Designing an antibody Fv against the FlgD/Vpr Ig-like domain-containing protein

The target is the FlgD/Vpr Ig-like domain-containing protein from Unclassified Bacteria; the sequence shown may be one domain of it.

Target sequence: MDVSGLSGVSTPAVRSLDLTLAPNPANPRVVISWNLPQAGHLQTDVFDLAGRRVDRLVDGYREAGPGAVAWNGKDASGRAMSSGVYLVRVESAGLSENRSVTLVR

Starting antibody Fv, HC (VH) and LC (VL), each numbered sequentially from its first residue: VH: QVQLVQSGAEVKKPGASVKLSCKASGFSLYDYEISWVRQAPGQGLEWMGEIAPEDGYINYAQKFQGRVTITADTSTSTAYMELSSLRSEDTAVYYCARLFIESKNQKKPKANYFLESWGQGTLVTVSS VL: DIQMTQSPSSLSASVGDKVTITCHASQGFKNNFAWYQQKPGKAPKPLIYAKSYLPSGVPSRFSGGGSGADYTLTISSLQPEDFATYYCQQYYESPWTFGQGTKVEIK

Predicted structure:
């Protein structure tokens, strides 16, 4: 979130993960892209609409800067998920961003 | 070191097909996405499609849908692109290029999601 | 499809000059944006990814930026080895598309 209009003469950069999902809708693959403002522990997860974790795609230390991971529309066991809406969550160092993705099979 | 070595130049007649190869070394083809990009003489770059062997995922640019087939054989570390119903405007240098995106394995290096490493290119000439 | 339009199509500059190349996207998007350098007879080589990040081994005189639908590549002090054609690329929405290229010639 950019809050630059609130701070007056000069504004510090707003820290965010710059979460991007492309393509959306996924058929069935989506690239989840982020930009870490600082090095730290990063988690990238996919959830269904009931809030159940479908898969954990990244869980580990990452350097600052851009990164990406693909979700192939499958759960942790490799089973294909049904068409529908899923939630992608990326978290690091107190930052958390969520975006929905529509899976088309 | 990472290398993509492409098959040699081809001369084809309109209406024919061509199948180009791209042999990978220095990395596991299974773990990486490969894109195909072409460049007509004196022209810019045009993305044709991609394959992610780990996922079994293939995506084609709509312009080439129905004429292009992209495959990968991980046992020989070779990706392929076949283009059918060739026309004179298909005369171009065809490149394969590696895209690295993080697998769900958390131990992988930081992902890059641009075309990181390119093959040397294969000239395909289509003439009557 | 997202169309990418580069400006200028070509330019001539002297060694040491600051050079800026602009790429306009037909719609705005975030950071899924790259620049490539291509020398005659060679494959393109990445210069910038994620709008402003340099791959390992790319000289620091290259920088990228932009806002909205307009993206820039800047060479802060042009060197003789920078004679090449430069391409922008979006990887936000399939099909991935490139600009038409900017040819940089050294005076």
């Amino acid at each position: 979130m950019d809050v630059s209009g609130l701070s007056g003469v000069s504004t510090p950069a707003v820290r965010s993960l710059d979460l991007t999902l492309a393509p959306n809708p996924a058929n069935p693959r989506v690239v989840i892209s982020w930009n870490l403002p600082q090095a730290g522990h990063l988690q990238t997860d996919v959830f269904d609409l009931a809030g159940r974790r479908v898969d954990r795609l990244v869980d580990g230390y990452r350097e600052a800067g851009p990164g990406a991971v693909a979700w192939n529309g499958k759960d942790a066991s490799g089973r294909a998920m049904s068409s529908g809406v899923y939630l992608v969550r990326v978290e690091s160092a107190g930052l958390s961003e969520n975006r929905s993705v529509t899976l088309v099979r | 070191q990472v290398q993509l070595v492409q098959s040699g130049a081809e001369v084809k007649k309109p209406g024919a097909s061509v199948k180009l190869s791209c042999k990978a070394s220095g990395f596991s083809l299974y773990d990486y996405e490969i894109s195909w990009v072409r460049q007509a003489p004196g022209q810019g770059l045009e993305w044709m499609g991609e394959i992610a062997p780990e996922d079994g995922y293939i995506n084609y640019a709509q312009k080439f849908q129905g004429r292009v087939t992209i495959t990968a054989d991980t046992s020989t570390s070779t990706a392929y692109m076949e283009l059918s119903s060739l026309r004179s405007e298909d005369t171009a240098v065809y490149y394969c290029a590696r895209l690295f995106i993080e697998s769900k394995n958390q131990k992988k290096p930081k992902a890059n999601y641009f075309l990181e490493s390119w093959g040397q290119g294969t000239l395909v000439t289509v003439s009557s | 499809d997202i169309q990418m339009t580069q400006s200028p199509s070509s330019l001539s500059a002297s060694v040491g000059d600051k050079v800026t190349i602009t790429c306009h996207a037909s719609q705005g998007f975030k950071n899924n944006f790259a620049w490539y350098q291509q020398k005659p007879g060679k494959a393109p080589k990445p210069l910038i990814y994620a709008k402003s990040y340099l791959p390992s081994g790319v000289p620091s005189r290259f920088s990228g930026g932009g806002s909205g639908a307009d993206y820039t590549l800047t060479i802060s002090s042009l060197q003789p080895e920078d004679f090449a054609t430069y391409y922008c690329q979006q990887y936000y929405e399939s099909p991935w598309t490139f600009g038409q290229g900017t040819k940089v010639e050294i005076k």

Every structure and every outcome below was computed from a modelled interface; nothing was measured, and whether any of these designs really binds is unknown.

1. The first step paired two mutations in CDR-H2, HC D55T and HC Y57Q. The modelled complex of the parent sequence was too uncertain to say what either original residue touched. Against the target, the double variant was predicted to perform worse than the parent sequence, which was therefore kept. The new complex was no clearer, so contacts cannot explain the result. The pair removed a negative charge and an aromatic ring, and either loss may have hurt.

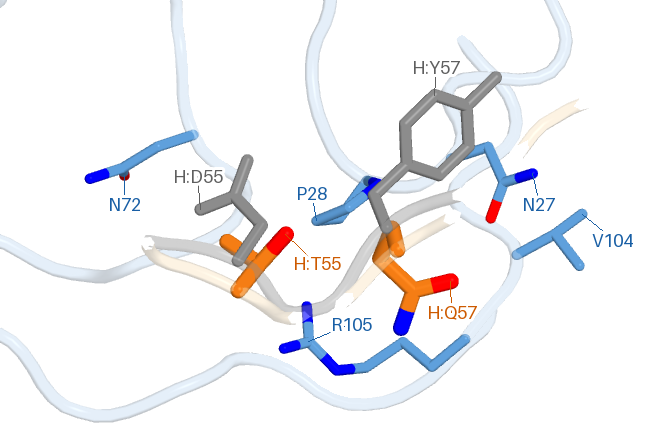
HC Y57Q and HC D55T, old side chains gray and new ones orange, with target residues N27, P28, N72, V104 and R105 in blue and the old binder laid onto the new pose. Dashes in these pictures mark polar contacts in a single prediction; the text follows the consensus of the predictions, so the two can differ.

2. The second step combined HC Y57Q with LC Y53D in CDR-L2. Both tyrosines lay in a complex still too poorly resolved to assign them partners. The short version for this pair: likely worse binding, so the parent sequence again stayed as it was. The model offered no reliable contacts afterwards either. Both mutations exchanged an aromatic ring for a smaller polar or charged group, which may be the common problem, though neither was tested alone.

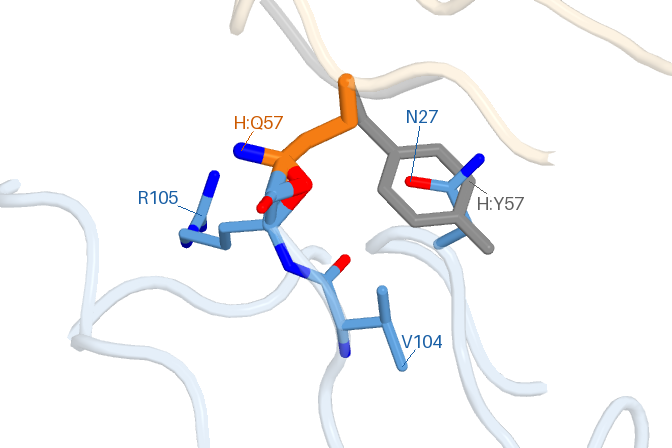
HC Y57Q, with target residues N27, V104 and R105 and the old binder laid onto the new pose.

3. Next came HC E102I in CDR-H3, together with LC N31Y in CDR-L1. What E102 and N31 did at the interface could not be read from the uncertain model. The two mutations may render the binder less potent at binding the target than the parent sequence, by prediction, and they were dropped. The contacts remained unreadable. Isoleucine gave up the charge of E102, and tyrosine is much bulkier than asparagine; either change could be responsible.

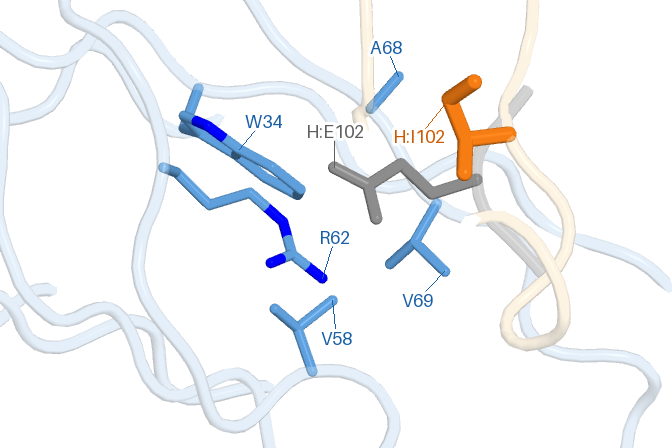
HC E102I, with target residues W34, V58, R62, A68 and V69.

4. This step made a single mutation, HC D55N, in CDR-H2. It is a conservative swap in size, but it neutralizes the aspartate. No dependable contact had been assigned to D55. Against the target, the D55N variant was predicted to perform worse than the parent sequence, which was retained. The new model gave no trustworthy contacts. Because asparagine has nearly the same shape as aspartate, the missing negative charge is the likeliest reason.

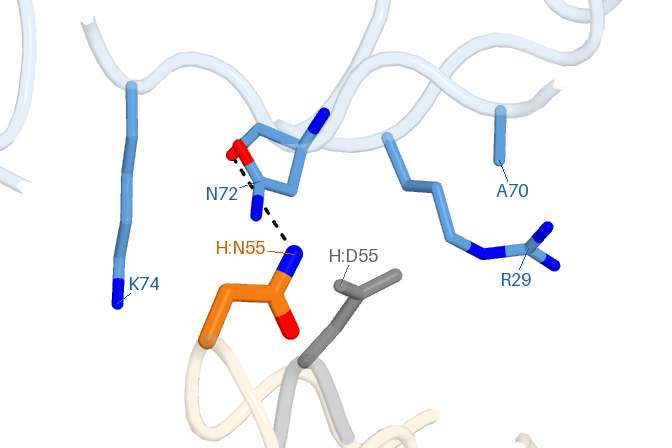
HC D55N, with target residues R29, A70, N72 and K74.

5. Here HC L99N in CDR-H3 was joined by LC E93L in CDR-L3. Neither original residue had a contact that could be trusted. The short version for L99N with E93L: likely better binding, and both mutations were carried into a new parent sequence. LC L93 now rested against target A22 and P23, while HC N99 made no lasting contact with the target. An uncharged leucine probably suits that small apolar patch better than glutamate, but the two mutations were never separated, so the credit stays shared.

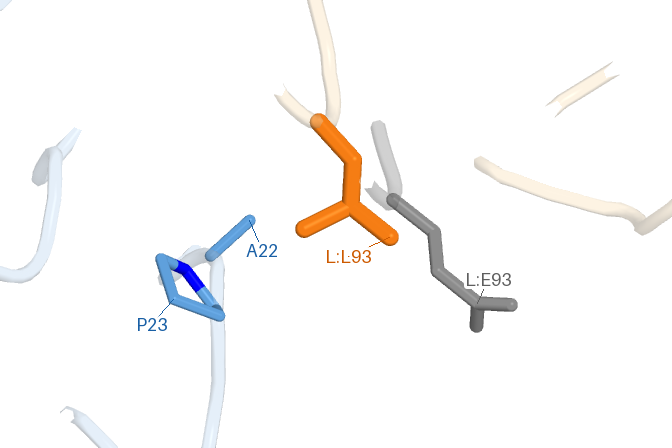
LC E93L, with target residues A22 and P23.

6. The sixth step paired HC N105V in CDR-H3 with LC Y92E in CDR-L3. In the parent sequence, N105 formed a backbone-to-backbone hydrogen bond with target L57, and Y92 lay against target T20 and A22. The pair may render the binder less potent at binding the target, according to the prediction, and the parent sequence was unchanged. The model lost its certainty at both positions. A charged glutamate is a poor replacement for a ring resting on alanine, which may be part of the cause; the effect of N105V cannot be singled out.

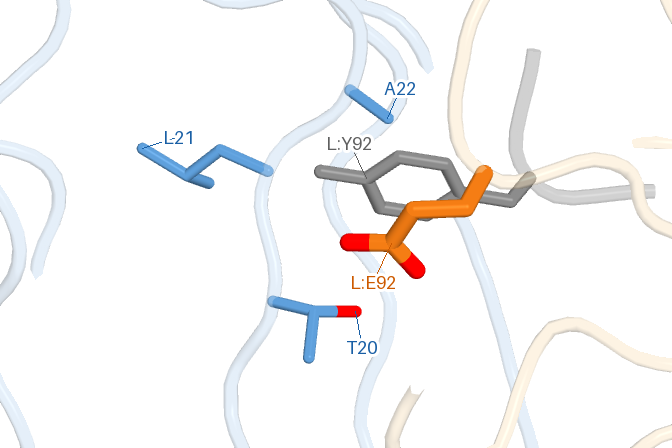
LC Y92E, with target residues T20, L21 and A22.

7. HC E33Y, in CDR-H1, was tested alone. E33 had formed a salt bridge with target R29. Against the target, the E33Y variant was predicted to perform far worse than the parent sequence, and it was not kept. The salt bridge was gone, and no reliable contact was modelled for Y33. Tyrosine has no negative charge to offer an arginine, which probably accounts for much of the loss.

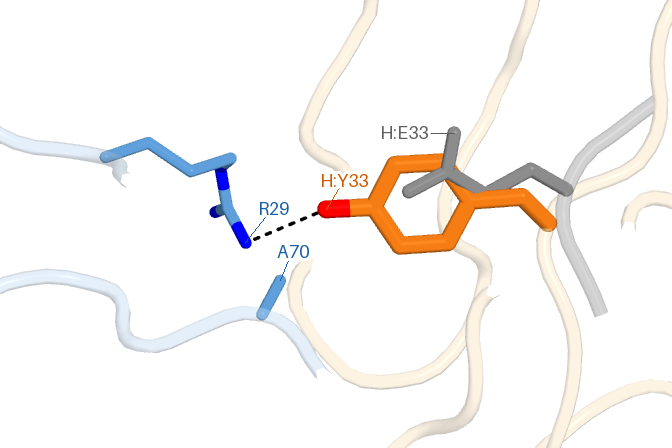
HC E33Y, with target residues R29 and A70.

8. The next mutation, LC Y92F in CDR-L3, removed only a hydroxyl group. Y92 had been in contact with target T20 and A22. The short version for Y92F: likely much better binding, and F92 entered the parent sequence. The phenylalanine kept A22 but let go of T20. Elsewhere, HC E102 gained contacts with target R62 and A68, and LC K30 gained one with T20. A fully apolar ring may sit more comfortably beside alanine, though the contacts at this position alone don't explain so large a gain.

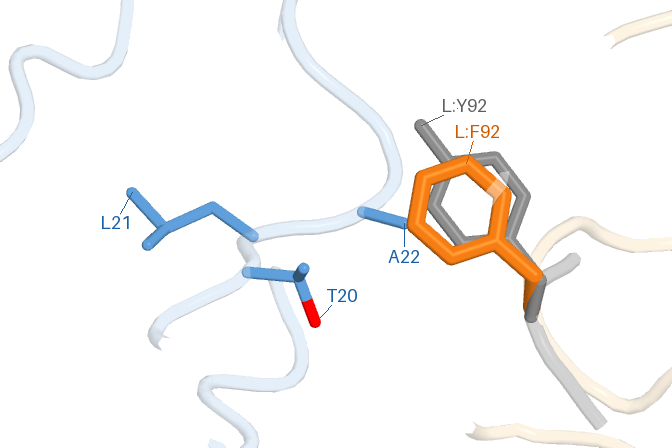
LC Y92F, with target residues T20, L21 and A22.

9. LC L93I tested a different shape at the CDR-L3 position that had been touching target A22 and P23. The mutation may render the binder less potent at binding the target than the parent sequence, in the model's estimate, so L93 stayed. I93 held no lasting contact with the target, and HC E102 lost its contacts with target A68 and V69. Leucine and isoleucine are equally apolar and equal in size, so the difference probably lies in how the side chain branches.

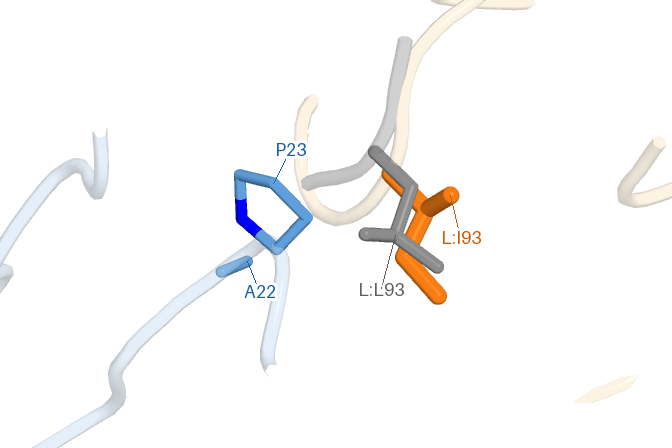
LC L93I, with target residues A22 and P23.

10. Two CDR-H3 mutations came together: HC K104I and HC N112Q. K104 had made a salt bridge with target D55 and also lay against it, whereas N112 had no persistent contact with the target. Against the target, this double variant was predicted to perform far worse than the parent sequence, which was kept. Neither new residue had a dependable contact. Isoleucine cannot pair with an aspartate, so the lost salt bridge is a plausible cause, although N112Q was not tested separately.

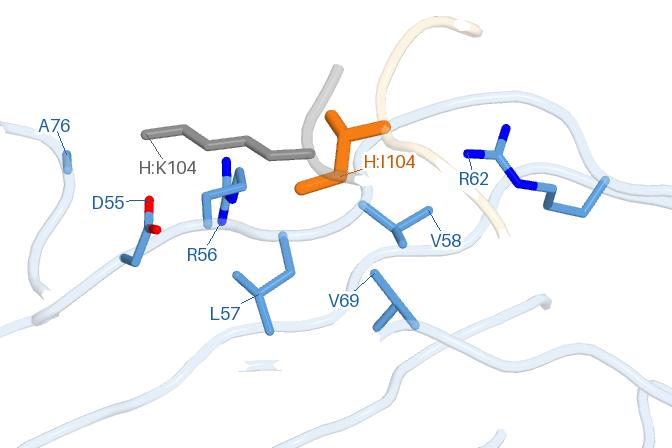
HC K104I, with target residues D55, R56, L57, V58, R62, V69 and A76.

11. This step joined HC E54S in CDR-H2 with HC N105R in CDR-H3. Neither E54 nor N105 was in lasting contact with the target in the current parent sequence. The short version for the pair: likely better binding, and both mutations were carried forward. S54 and R105 made no lasting contacts themselves. The gains lay nearby in CDR-H3: the side chain of HC K107 hydrogen-bonded to the backbone of target L57, HC P109 formed a backbone-to-backbone hydrogen bond with target E63, and HC K110 came to rest on E63. The benefit therefore looks indirect, and the contacts don't show which mutation produced it.

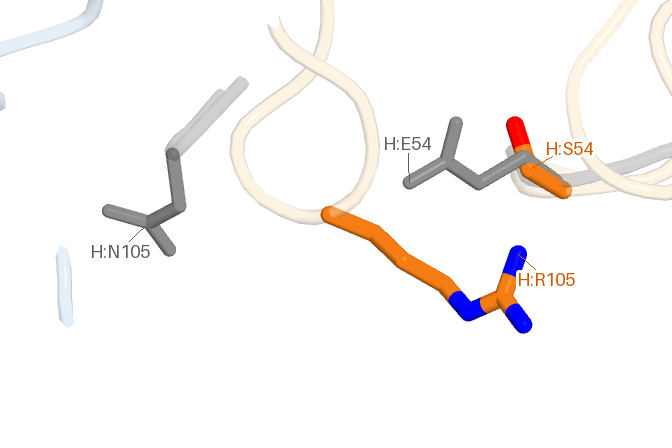
HC N105R and HC E54S, with the old binder laid onto the new pose and no target residue close enough to be drawn.

12. HC Y57H, in CDR-H2, was tried alone. Y57 had lain against target R29. The mutation may render the binder about as potent at binding the target as the parent sequence, by prediction; with no advantage to bank, Y57 was kept. H57 still lay against R29 and added a hydrogen bond to it, but the hydrogen bond from HC K107 to the backbone of target L57 disappeared. That gain and loss may roughly cancel. Histidine also keeps an aromatic ring at this position.

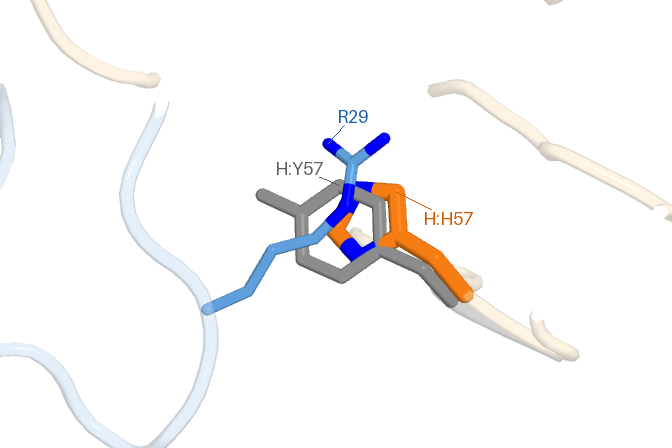
HC Y57H, with target residue R29.

13. HC E33Y returned, this time with LC S94P in CDR-L3. E33 again held a salt bridge with target R29, while S94 had no persistent target contact. Against the target, the double variant was predicted to perform far worse than the parent sequence, and neither mutation was kept. The modelled contacts at both positions became unreliable. Losing the charge opposite R29 is a sufficient explanation, since E33Y alone had a similar effect in step 7; nothing can be concluded about S94P.

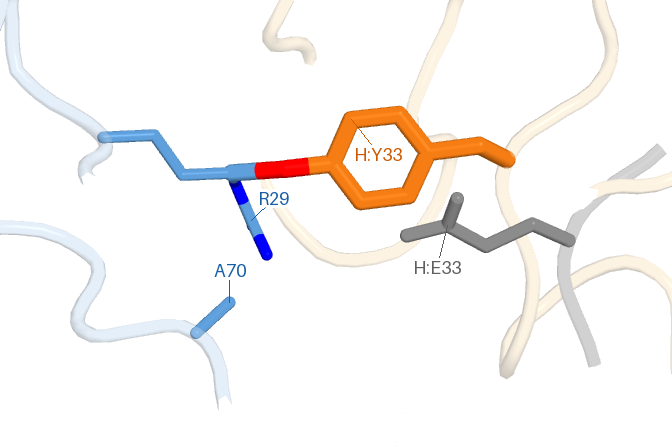
HC E33Y, with target residues R29 and A70.

14. HC D55Q in CDR-H2 was combined with HC K110H in CDR-H3. D55 had made a salt bridge with target R29, and K110 had rested on target E63. The short version for this pair: likely much worse binding, and the parent sequence stood. Q55 still reached R29, but through a hydrogen bond without the opposite charge, and H110 stayed against E63. Farther along CDR-H3, K107 lost the backbone of target L57, P109 lost its backbone hydrogen bond with E63, and Y113 lost target A68. The weaker partner for R29 probably contributed, but K110H may have too.

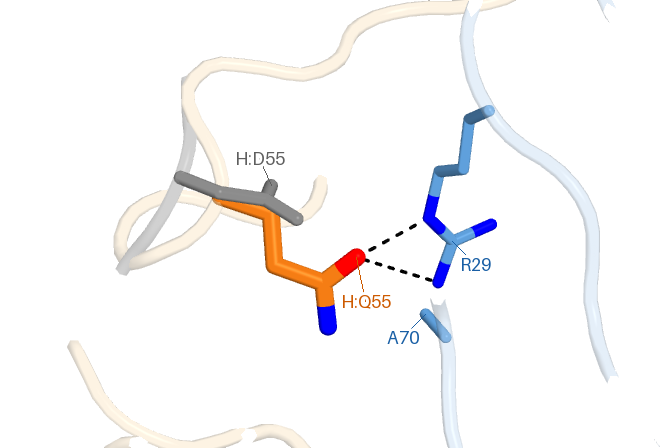
HC D55Q, with target residues R29 and A70.

15. HC D55R reversed the charge at the same CDR-H2 position, alongside HC Y113F in CDR-H3. D55 had its salt bridge with target R29, and Y113 lay against target V31 and A68. The pair may render the binder far less potent at binding the target than the parent sequence, by prediction, and it was not carried forward. No reliable contact remained for either residue. Setting an arginine near R29 would bring like charges together, the likeliest reason; the part played by Y113F is unknown.

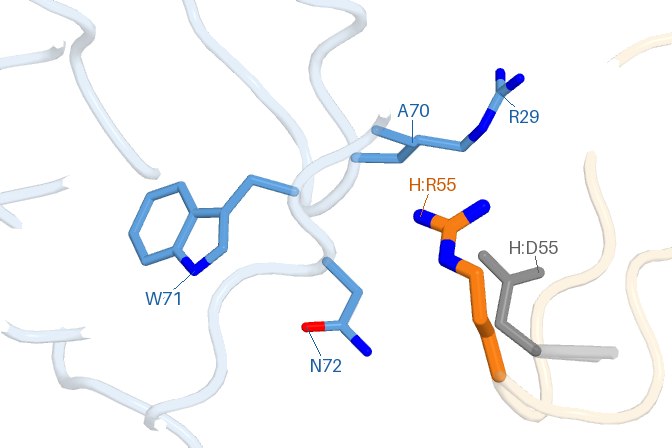
HC D55R, with target residues R29, A70, W71 and N72.

16. HC E33Y was next paired with HC S103T in CDR-H3. E33 was again bridged to target R29, and S103 had no lasting contact with the target. Against the target, this variant was predicted to perform far worse than the parent sequence, which was left unchanged. Neither Y33 nor T103 could be placed reliably. The result matches the earlier E33Y tests and again points to the missing negative charge, leaving the small S103T change unjudged.

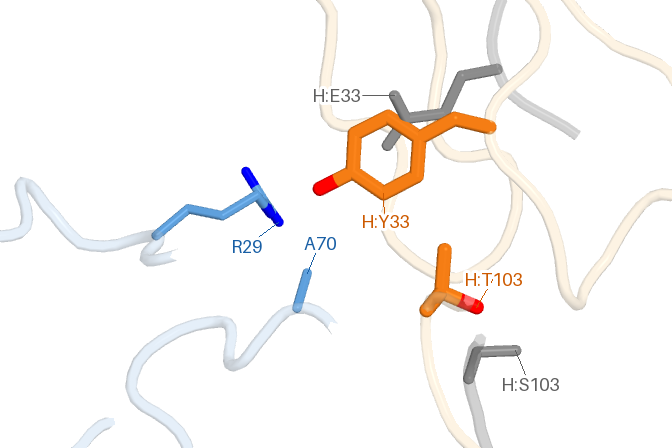
HC E33Y and HC S103T, with target residues R29 and A70.

17. HC K108L in CDR-H3 was joined by LC W96Y in CDR-L3. K108 had only a marginal contact with target R62, and W96 had none that lasted. The short version for K108L with W96Y: likely much worse binding, so both were set aside. The backbone of L108 actually gained a hydrogen bond to R62, while Y96 stayed out of contact. Losses came elsewhere: HC K107 from the backbone of target L57, HC Y113 from target V31, and LC K30 from target T20. These fit a weaker interface, but the direct contacts don't reveal which mutation caused them.

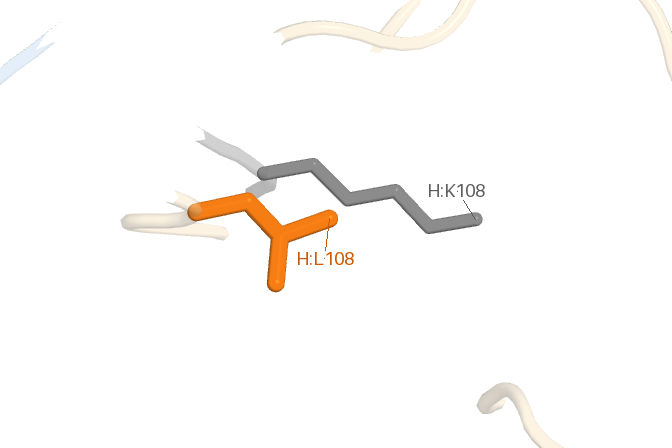
HC K108L, with no target residue close enough to be drawn.

18. This step combined HC K110N in CDR-H3 with LC Y53L in CDR-L2. K110 had rested on target E63. Y53 had hydrogen-bonded to target N35 and lain against N35, G65 and P66. The pair may render the binder far less potent at binding the target, by prediction, and the parent sequence was kept. The whole pose shifted. L53 retained only P66, N110 made slight contact with target G67 and A68, and HC I101 lost target V31, A68 and V69. Leucine cannot replace the hydrogen bond of tyrosine, and asparagine lacks lysine's charge, so both mutations may have contributed.

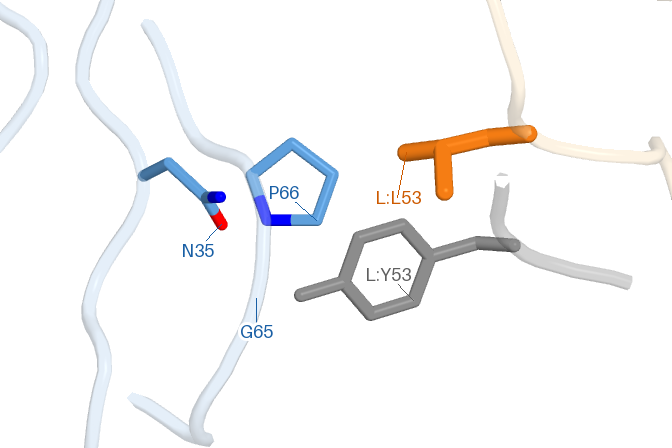
LC Y53L, with target residues N35, G65 and P66.

The best design overall was the parent sequence established in step 11. It carries HC E54S, L99N and N105R with LC Y92F and E93L, and its predicted binding is far better than that of the starting Fv. Its modelled interface is also well defined, where the starting one was not.

Final design, HC and LC: VH: QVQLVQSGAEVKKPGASVKLSCKASGFSLYDYEISWVRQAPGQGLEWMGEIAPSDGYINYAQKFQGRVTITADTSTSTAYMELSSLRSEDTAVYYCARNFIESKRQKKPKANYFLESWGQGTLVTVSS VL: DIQMTQSPSSLSASVGDKVTITCHASQGFKNNFAWYQQKPGKAPKPLIYAKSYLPSGVPSRFSGGGSGADYTLTISSLQPEDFATYYCQQYFLSPWTFGQGTKVEIK

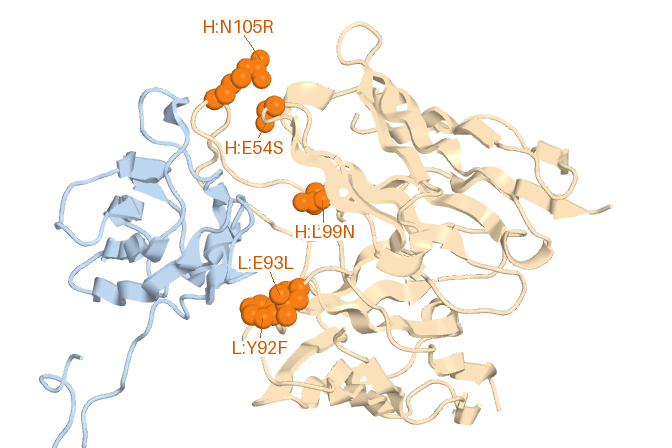
The whole final complex, target pale blue and binder pale orange, with side chains that differ from the start shown as orange spheres.

What this target wants from a binder

The predictions favor, first of all, negative charge facing target R29. HC E33 and D55 both bridge to it in the final model. E33Y was far worse alone and in both pairings. At position 55, asparagine alone was worse, and threonine, glutamine and arginine all failed in company. HC Y57 also lies against R29; histidine was an even trade there, while glutamine appeared only in two losing pairs, so an aromatic ring looks sensible.

CDR-H3 needs matched charges around an apolar center. HC K104 pairs with target D55, E102 pairs with target R62, and K110 rests on target E63. Replacements at these positions all did worse, but always alongside another mutation, so the case for each is suggestive. Between them, HC I101 lies on target V31, A68, V69 and A70, and Y113 on V31 and A68, which argues for apolar or aromatic side chains there.

The light chain should offer apolar side chains to target A22 and P23. Phenylalanine at LC 92 and leucine at LC 93 are favored, with Y92F and L93I each tested alone. At LC 53, tyrosine serves target N35, G65 and P66; aspartate and leucine there both appeared in losing pairs.

What to avoid is neutralizing the acids opposite R29, adding positive charge beside it, or placing a charge against A22. Positions without direct contacts still deserve care: E54S and N105R together improved the prediction without touching the target, probably by helping neighboring residues settle.